The nanobody in this tutorial covers a patch of helix, strand and loop on the OCT domain of the GTPase Obg from Mycobacterium marinum, where acidic side chains lie beside hydrophobic ones. All structures and binding effects here are computed, and none has been measured.

Target sequence: PVPVDDSGFDVQADGHGGFVVTGARPERWIGQTNFDNDEAVGYLADRLARLGVEEELLRLGAKPGCAVTIGEMTFDWEP

Starting nanobody: EVQLVESGGGVVQPGGSLRLSCAASGFTFSRYGMYWYRQAAGIERELIASISTDGNTRYVDSVKGRFTISRDNSENTMYLQMNSLRAEDTGLYYCAKSRLPGPWRPSSGKGLDYWGQGTLVTVSS

The predicted pose of the binder on its target:
Amino acid sequence: PVPVDDSGFDVQADGHGGFVVTGARPERWIGQTNFDNDEAVGYLADRLARLGVEEELLRLGAKPGCAVTIGEMTFDWEP
Amino acid sequence: EVQLVESGGGVVQPGGSLRLSCAASGFTFSRYGMYWYRQAAGIERELIASISTDGNTRYVDSVKGRFTISRDNSENTMYLQMNSLRAEDTGLYYCAKSRLPGPWRPSSGKGLDYWGQGTLVTVSS
Repeated sequence: PVPVDDSGFDVQADGHGGFVVTGARPERWIGQTNFDNDEAVGYLADRLARLGVEEELLRLGAKPGCAVTIGEMTFDWEP
Repeated sequence: EVQLVESGGGVVQPGGSLRLSCAASGFTFSRYGMYWYRQAAGIERELIASISTDGNTRYVDSVKGRFTISRDNSENTMYLQMNSLRAEDTGLYYCAKSRLPGPWRPSSGKGLDYWGQGTLVTVSS
């Protein structure tokens, strides 16, 4: 078996105007974040941006207000 | 604990003005986009204005030219200046913050801890 490189991610349309972000790292980061802790949420946001999730959503033309699901969390897009 | 407290609502004549304030605490205000929503009777809450961390603003067509969103990061406060008010502007006005820093709206789901109770604006003769 080939080791899975966790440096990447993928963004796919969900067929309903929204998107799903997959990848070992973004999904793990979501699962590890205490959303009641501002520092943790800021860290998550920084890591998602650095990984390129926001850039990819822009490239794919995600419309304002569309749902973006990462792991068990769903966020609404506002470019 | 995140808290958003809206104020400045009241009763005003058509054509009048109001300035709403949203006092924020419990998070690093300057890192989040901020949003005004309104809810008229029988209608779902709608986004009407947004302001990014860099001060870039966006408005829905029905309020463009009449409403101005602004923020003061030193006071952890967002404002909505509403001019030329109309009867259809009547409603409950909510401030909200993005769930994450960056290009994200407030979640429409569970956990409304980043929504206030709202401030009522009534435009009537």

Numbering is sequential along each chain and follows no antibody scheme. Each round mutates the baseline, the best nanobody so far.

## Round 1: Phe27 and Pro103

In CDR1, Phe27 grazes target Asp38. In CDR3, Pro103 rests against target Glu54, Trp77 and Pro79 and hydrogen-bonds, backbone to backbone, with Glu78. What happens on mutating Phe27 to Ser and Pro103 to Thr?

The pair is predicted to diminish binding greatly, leaving no reliable docked arrangement, so the baseline stays. Proline's rigid ring may hold the loop in shape, although losing Phe27 could also matter.

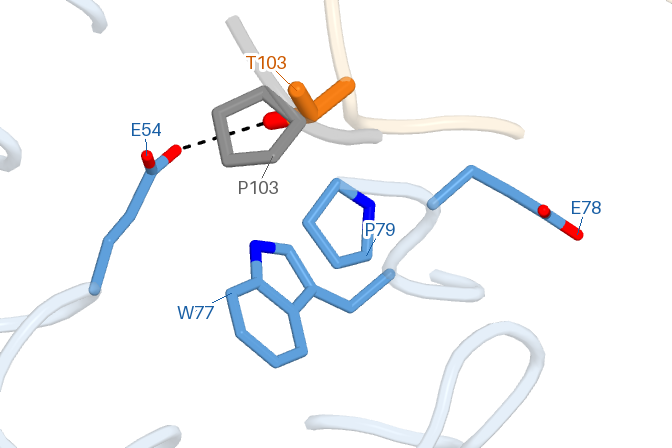
Pro103 to Thr beside target Glu54, Trp77, Glu78 and Pro79, with the old side chain gray, the new one orange and target residues blue. Each close-up shows one of several predicted models, with close polar atoms joined by dashes; the description keeps to bonds found in a majority of the models.

## Round 2: Ser107

Ser107 in CDR3 only brushes target Thr74. What does Ser107 to Arg do?

It is predicted to boost binding and joins the baseline. Arginine lies against target strand residues Ala67, Thr74, Phe75 and Asp76, making a backbone hydrogen bond with Thr74 and a salt bridge with Asp76. Its reach and positive charge probably suit this acidic stretch. The nanobody also shifts, bringing its Arg58 against target Pro64 and drawing its Tyr35 off target Glu78.

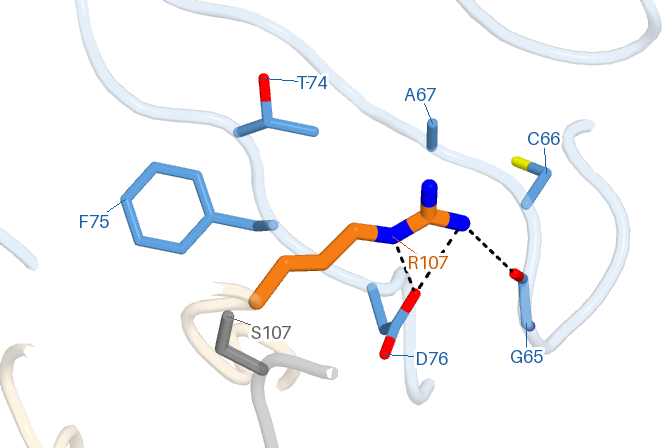
Ser107 to Arg near target Ala67, Thr74, Phe75 and Asp76.

## Round 3: Pro103, Arg107 and Gly111

Pro103 sits against target Trp77, Arg107 pairs with target Asp76, and Gly111 has no lasting contact. How do Pro103 to Thr, Arg107 to Tyr and Gly111 to Ala fare?

Together they are predicted to diminish binding sharply and are dropped. No dependable complex emerges, perhaps because the loop loses both a rigid ring and a charge.

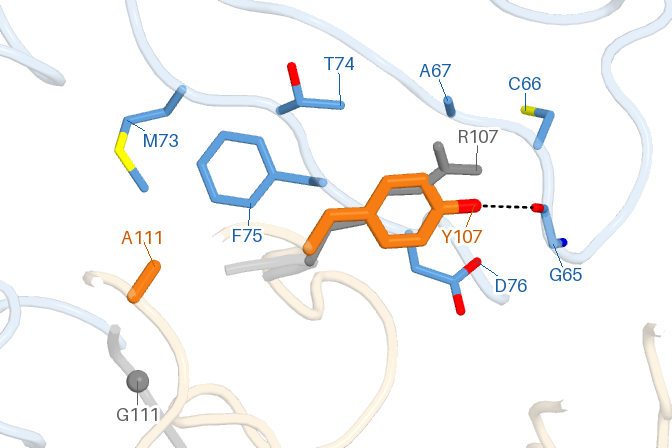
Arg107 to Tyr and Gly111 to Ala, with target Met73 through Asp76.

## Round 4: Arg58, Pro103 and Gly111

Arg58 in CDR2 touches target Pro64 and forms a salt bridge with Glu78, whose backbone bonds to the nanobody's Pro103. Gly111 remains free. What follows from Arg58 to Tyr, Pro103 to Arg and Gly111 to Ser?

Predicted binding diminishes steeply, with no trustworthy placement, and the baseline holds. Nearby acids might seem to invite arginine at 103, but shape may count for more there.

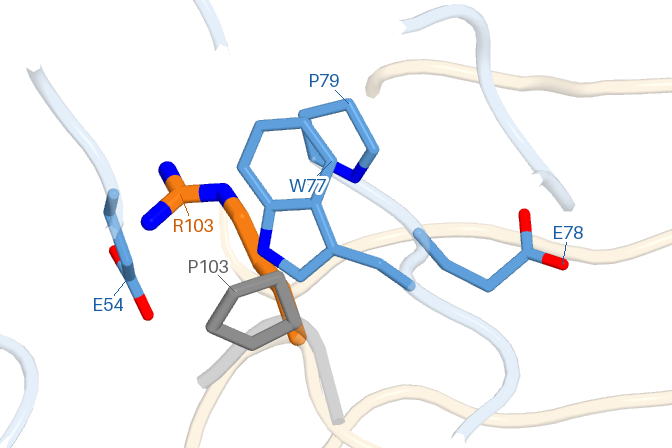
Pro103 to Arg among target Glu54, Trp77, Glu78 and Pro79.

## Round 5: Arg105, Pro106 and Tyr114

Arg105 holds target Asp76 through a salt bridge and a backbone hydrogen bond, Pro106 touches target Phe75, and Tyr114 hydrogen-bonds to target Asp38. What about Arg105 to Lys, Pro106 to Asp and Tyr114 to Arg?

This set is predicted to diminish binding greatly and is discarded. Lys105 keeps the backbone bond but loses the salt bridge, while the new Asp106 and Arg114 make no steady contact. Keeping a charge does not guarantee keeping an ion pair, and aspartate is probably a poor neighbor for an aromatic ring.

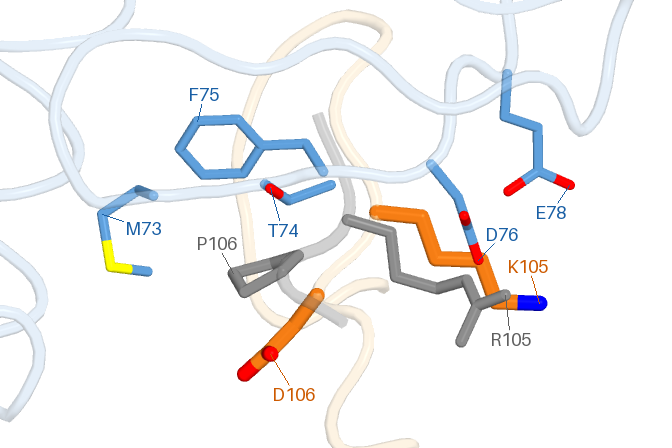
Arg105 to Lys and Pro106 to Asp near target Phe75, Asp76 and Glu78.

## Round 6: Gly33 and Leu100

Gly33 in CDR1 has no steady partner, while Leu100 in CDR3 leans on target helix residues Val41 and Ala45. What comes of Gly33 to Asn and Leu100 to Ile?

Predicted to boost binding, both enter the baseline. Asn33 hydrogen-bonds to the backbone of target Glu78, and Ile100 nestles against target Phe35, Val41 and Phe75. The nanobody's Tyr35 now also bonds to Glu78, while its Arg58 loses the salt bridge there. The gain could reflect new hydrogen bonds, a better hydrophobic fit or both.

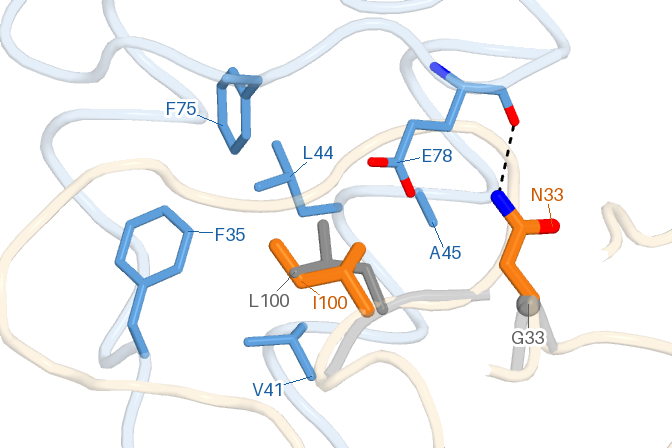
Leu100 to Ile and Gly33 to Asn, with target Phe35, Val41, Ala45, Phe75 and Glu78.

## Round 7: Arg58 and Arg107

Arg58 rests on target Pro64, and Arg107 spans target Ala67 and Thr74 through Asp76. Where do Arg58 to Leu and Arg107 to Ala lead?

They are predicted to diminish binding and are not kept. Leu58 only skims target Pro64 and Gly65. Ala107 still touches target Thr74 and bonds to its backbone, but gives up the salt bridge and wider packing, a plausible source of the decline.

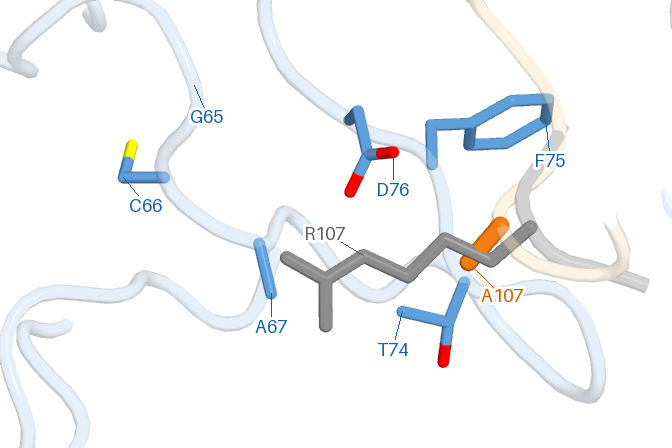
Arg107 to Ala beside target Ala67 and Thr74 through Asp76.

## Round 8: Pro103 and Arg107

Pro103 contacts target Glu54, Trp77 and Glu78, and Arg107 still pairs with target Asp76. How does the design respond to Pro103 to Arg and Arg107 to Gln?

Binding is predicted to diminish markedly, so neither stays. With no convincing complex to inspect, lost rigidity and lost charge are both possible causes.

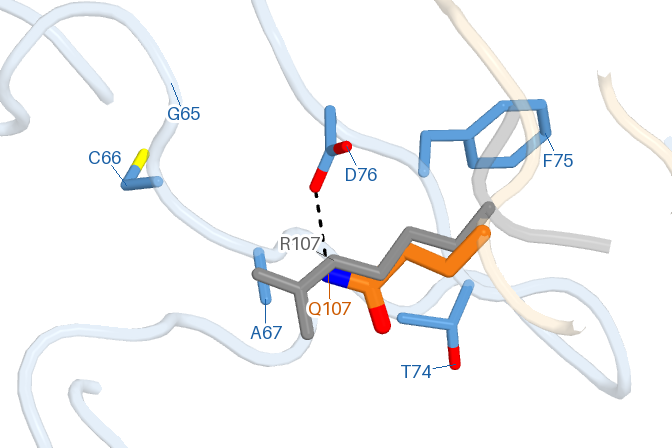
Arg107 to Gln near target Thr74, Phe75 and Asp76.

## Round 9: Arg99, Trp104 and Pro106

Arg99 bonds to the target backbone at Phe35 and Asp36 and forms a salt bridge with Asp38. Trp104 fills a hydrophobic target pocket that includes Leu48, Leu57, Val68, Phe75 and Trp77, and hydrogen-bonds to Glu54. Pro106 touches target Phe75. What results from Arg99 to Asn, Trp104 to Met and Pro106 to Leu?

The combination is predicted to boost binding and becomes the baseline. Asn99 just grazes target Val41, Met104 retains target Val68, Phe75 and Trp77, and Leu106 reaches target Phe35 as well as Phe75. Elsewhere, Leu112 meets target Asp36, and Arg107 loses its backbone bond to target Thr74. Leucine's added packing may help, but so much is lost that the contacts do not explain the gain.

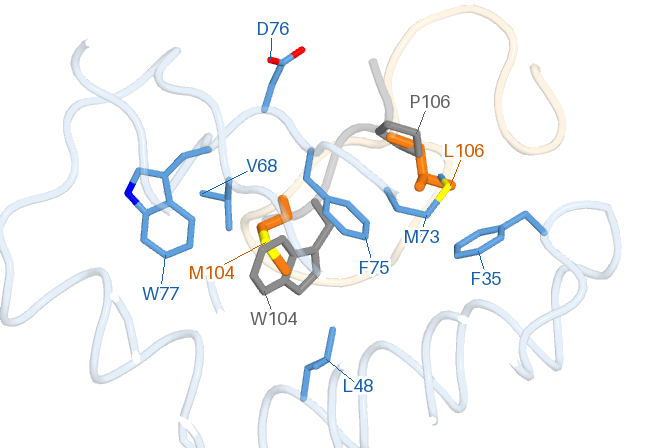
Trp104 to Met and Pro106 to Leu among target Phe35, Val68, Phe75 and Trp77.

## Round 10: Arg107

Arg107 now lies against target Thr74 and Asp76, keeping its salt bridge. What does Arg107 to Ser do in this setting?

This lone reversal is predicted to diminish binding severely, with no reliable docking, so arginine stays. Serine lacks its reach and charge, on which the remodelled loop appears to depend.

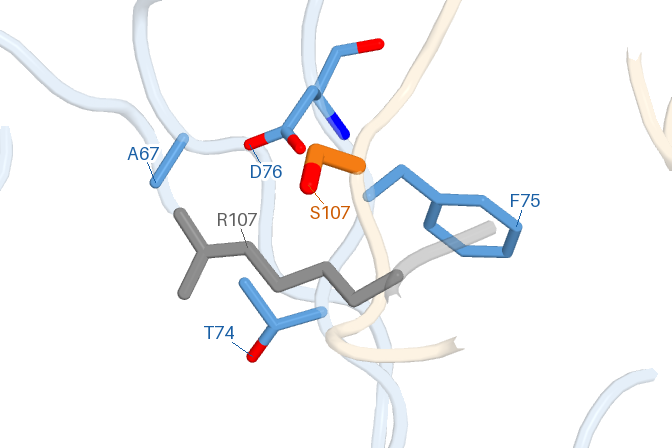
Arg107 to Ser, overlaid on the baseline's pose, near target Thr74 through Asp76.

## Round 11: Asn99 and Leu106

Asn99 brushes target Val41, and Leu106 contacts target Phe35 and Phe75. How do Asn99 to Asp and Leu106 to Ile turn out?

Small as they look, they are predicted to diminish binding greatly and are rejected. The complex becomes uncertain. Aspartate may be repelled by target Asp36 and Asp38, or isoleucine's branching may strain the loop.

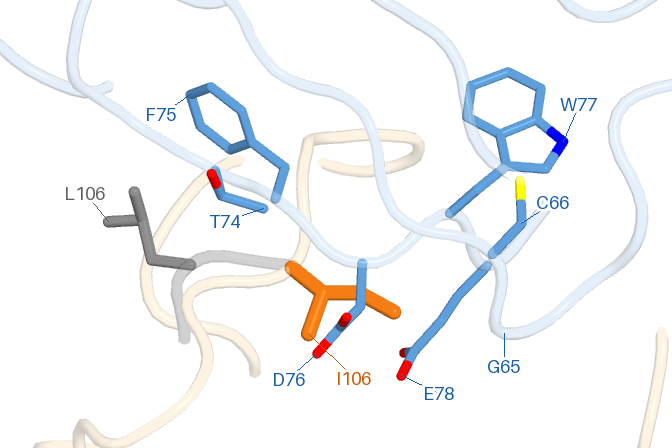
Leu106 to Ile, overlaid on the baseline's pose, with target Thr74 through Glu78.

## Round 12: Tyr35 and Arg105

Tyr35 hydrogen-bonds to target Glu78. Arg105 lies against the same residue and pairs its backbone with target Asp76. What is the effect of Tyr35 to Asn and Arg105 to Phe?

Modelled binding diminishes sharply, no clear arrangement forms, and the baseline stands. Asparagine may be too short, and phenylalanine offers these acids no complementary charge.

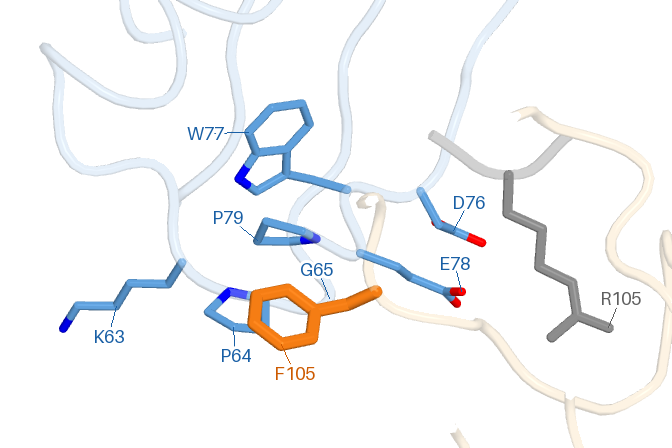
Arg105 to Phe, overlaid on the baseline's pose, near target Asp76 and Glu78.

## Round 13: Arg107, Gly111 and Tyr114

Arg107 pairs with target Asp76, Gly111 skims target Phe35 and Asp36, and Tyr114 bonds to target Asp38. What do Arg107 to Asn, Gly111 to Arg and Tyr114 to Phe bring?

They are predicted to diminish binding heavily and are set aside. Docking is unresolved, but the lost charge at 107, added bulk at 111 and missing hydroxyl at 114 could each contribute.

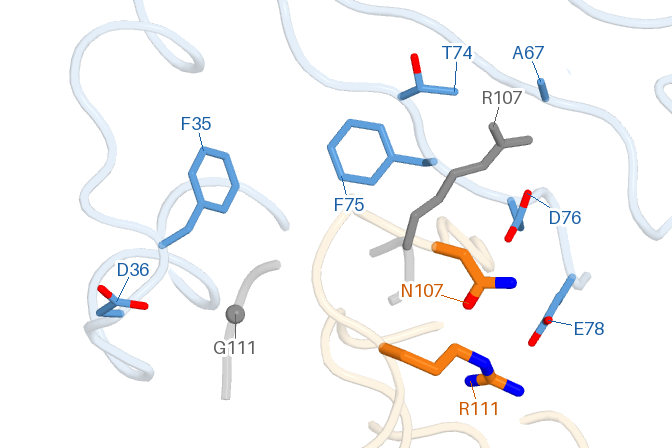
Arg107 to Asn and Gly111 to Arg, overlaid on the baseline's pose, with target Phe35, Asp36 and Asp76.

## Round 14: Arg58, Pro103 and Leu112

Arg58 contacts target Pro64 and Pro79, Pro103 lies against target Glu54 and Trp77, and Leu112 touches target Asp36. What happens with Arg58 to His, Pro103 to Phe and Leu112 to Tyr?

The baseline remains, as these mutations are predicted to diminish binding greatly and yield no credible complex. Phenylalanine is hydrophobic, but probably cannot replace proline's backbone constraint.

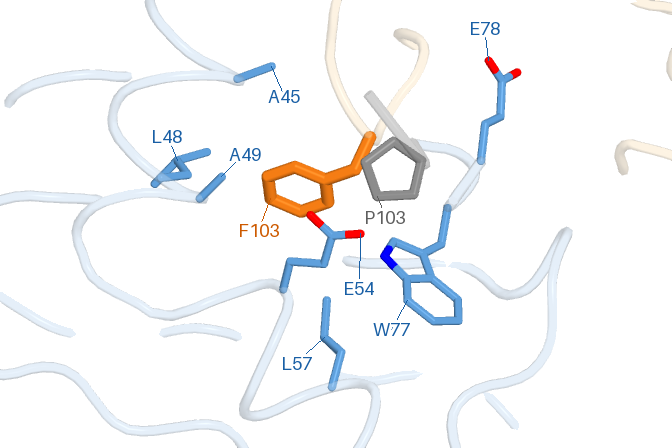
Pro103 to Phe among target Leu48, Glu54, Leu57 and Trp77.

## Round 15: Arg31, Arg58 and Arg107

Arg31 in CDR1 forms a salt bridge with target Asp46, as Arg107 does with target Asp76, while Arg58 bonds to the backbone of target Pro79. How do Arg31 to Lys, Arg58 to Tyr and Arg107 to Lys fare?

Predicted binding diminishes steeply, placement is unreliable, and none is kept. Lysine may not reproduce arginine's flat, forked hydrogen bonding, though Tyr58 could also be responsible.

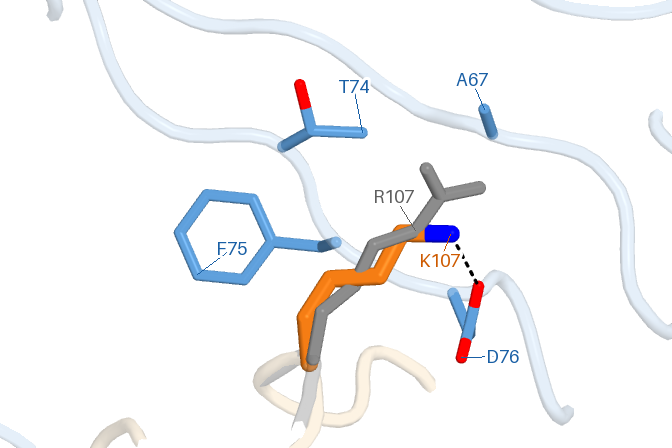
Arg107 to Lys beside target Ala67, Thr74, Phe75 and Asp76.

## Round 16: Met104, Leu106 and Gly111

Met104 sits against target Val68, Phe75 and Trp77, Leu106 meets target Phe35 and Phe75, and Gly111 grazes target Phe35 and Asp36. What follows from Met104 to Arg, Leu106 to Trp and Gly111 to Leu?

The trio is predicted to diminish binding greatly and is dropped, with no dependable complex. Burying a charge in a hydrophobic pocket is likely costly, and the larger neighbors may crowd the loop.

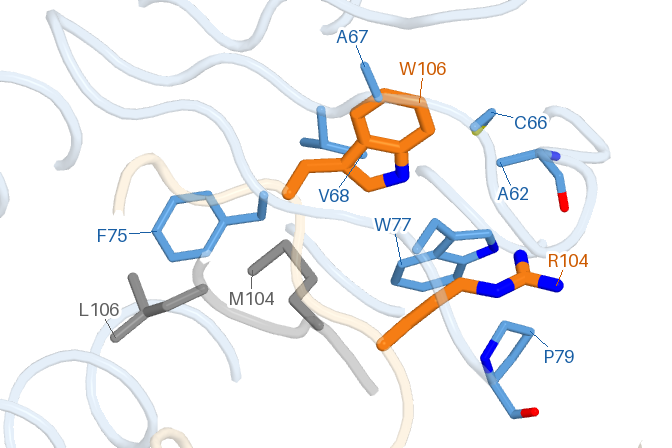
Leu106 to Trp and Met104 to Arg, overlaid on the baseline's pose, near target Val68, Phe75 and Trp77.

## What the predictions favor

The best design carries Gly33 to Asn, Arg99 to Asn, Leu100 to Ile, Trp104 to Met, Pro106 to Leu and Ser107 to Arg. Its interface is confidently modelled, and it is predicted to bind far better than the start.

Final nanobody: EVQLVESGGGVVQPGGSLRLSCAASGFTFSRYNMYWYRQAAGIERELIASISTDGNTRYVDSVKGRFTISRDNSENTMYLQMNSLRAEDTGLYYCAKSNIPGPMRLRSGKGLDYWGQGTLVTVSS

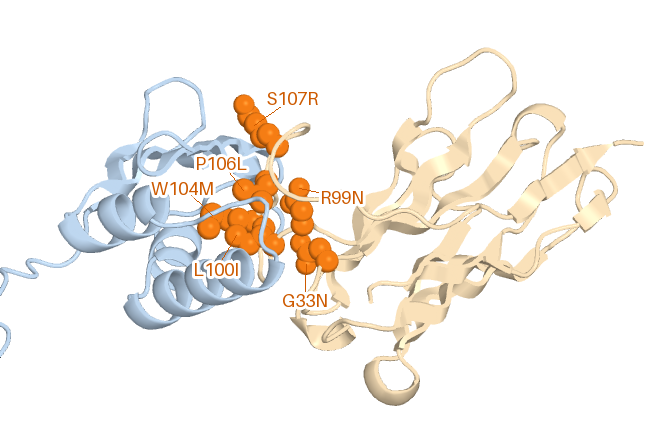
The whole final complex, with the target pale blue, the nanobody pale orange and side chains that differ from the start as orange spheres.

The predictions favor a CDR3 that pairs its backbone with target Asp76 and Glu78 and places medium-sized hydrophobic side chains, here Ile100, Met104 and Leu106, around target Phe75. Around this core, they favor partners for the target's acids. The nanobody's Arg107, facing target Asp76, has the clearest support because it is changed on its own. The modelled complex also pairs Arg31 with target Asp46, Asn33 and Tyr35 with target Glu78, and Tyr114 with target Asp38.

The predictions disfavor giving up Arg107. They also count against replacing the nanobody's Pro103 or Arg105, placing acids at 99 or 106, putting a positive charge at 104 and enlarging Gly111, although those warnings all rest on combined mutations.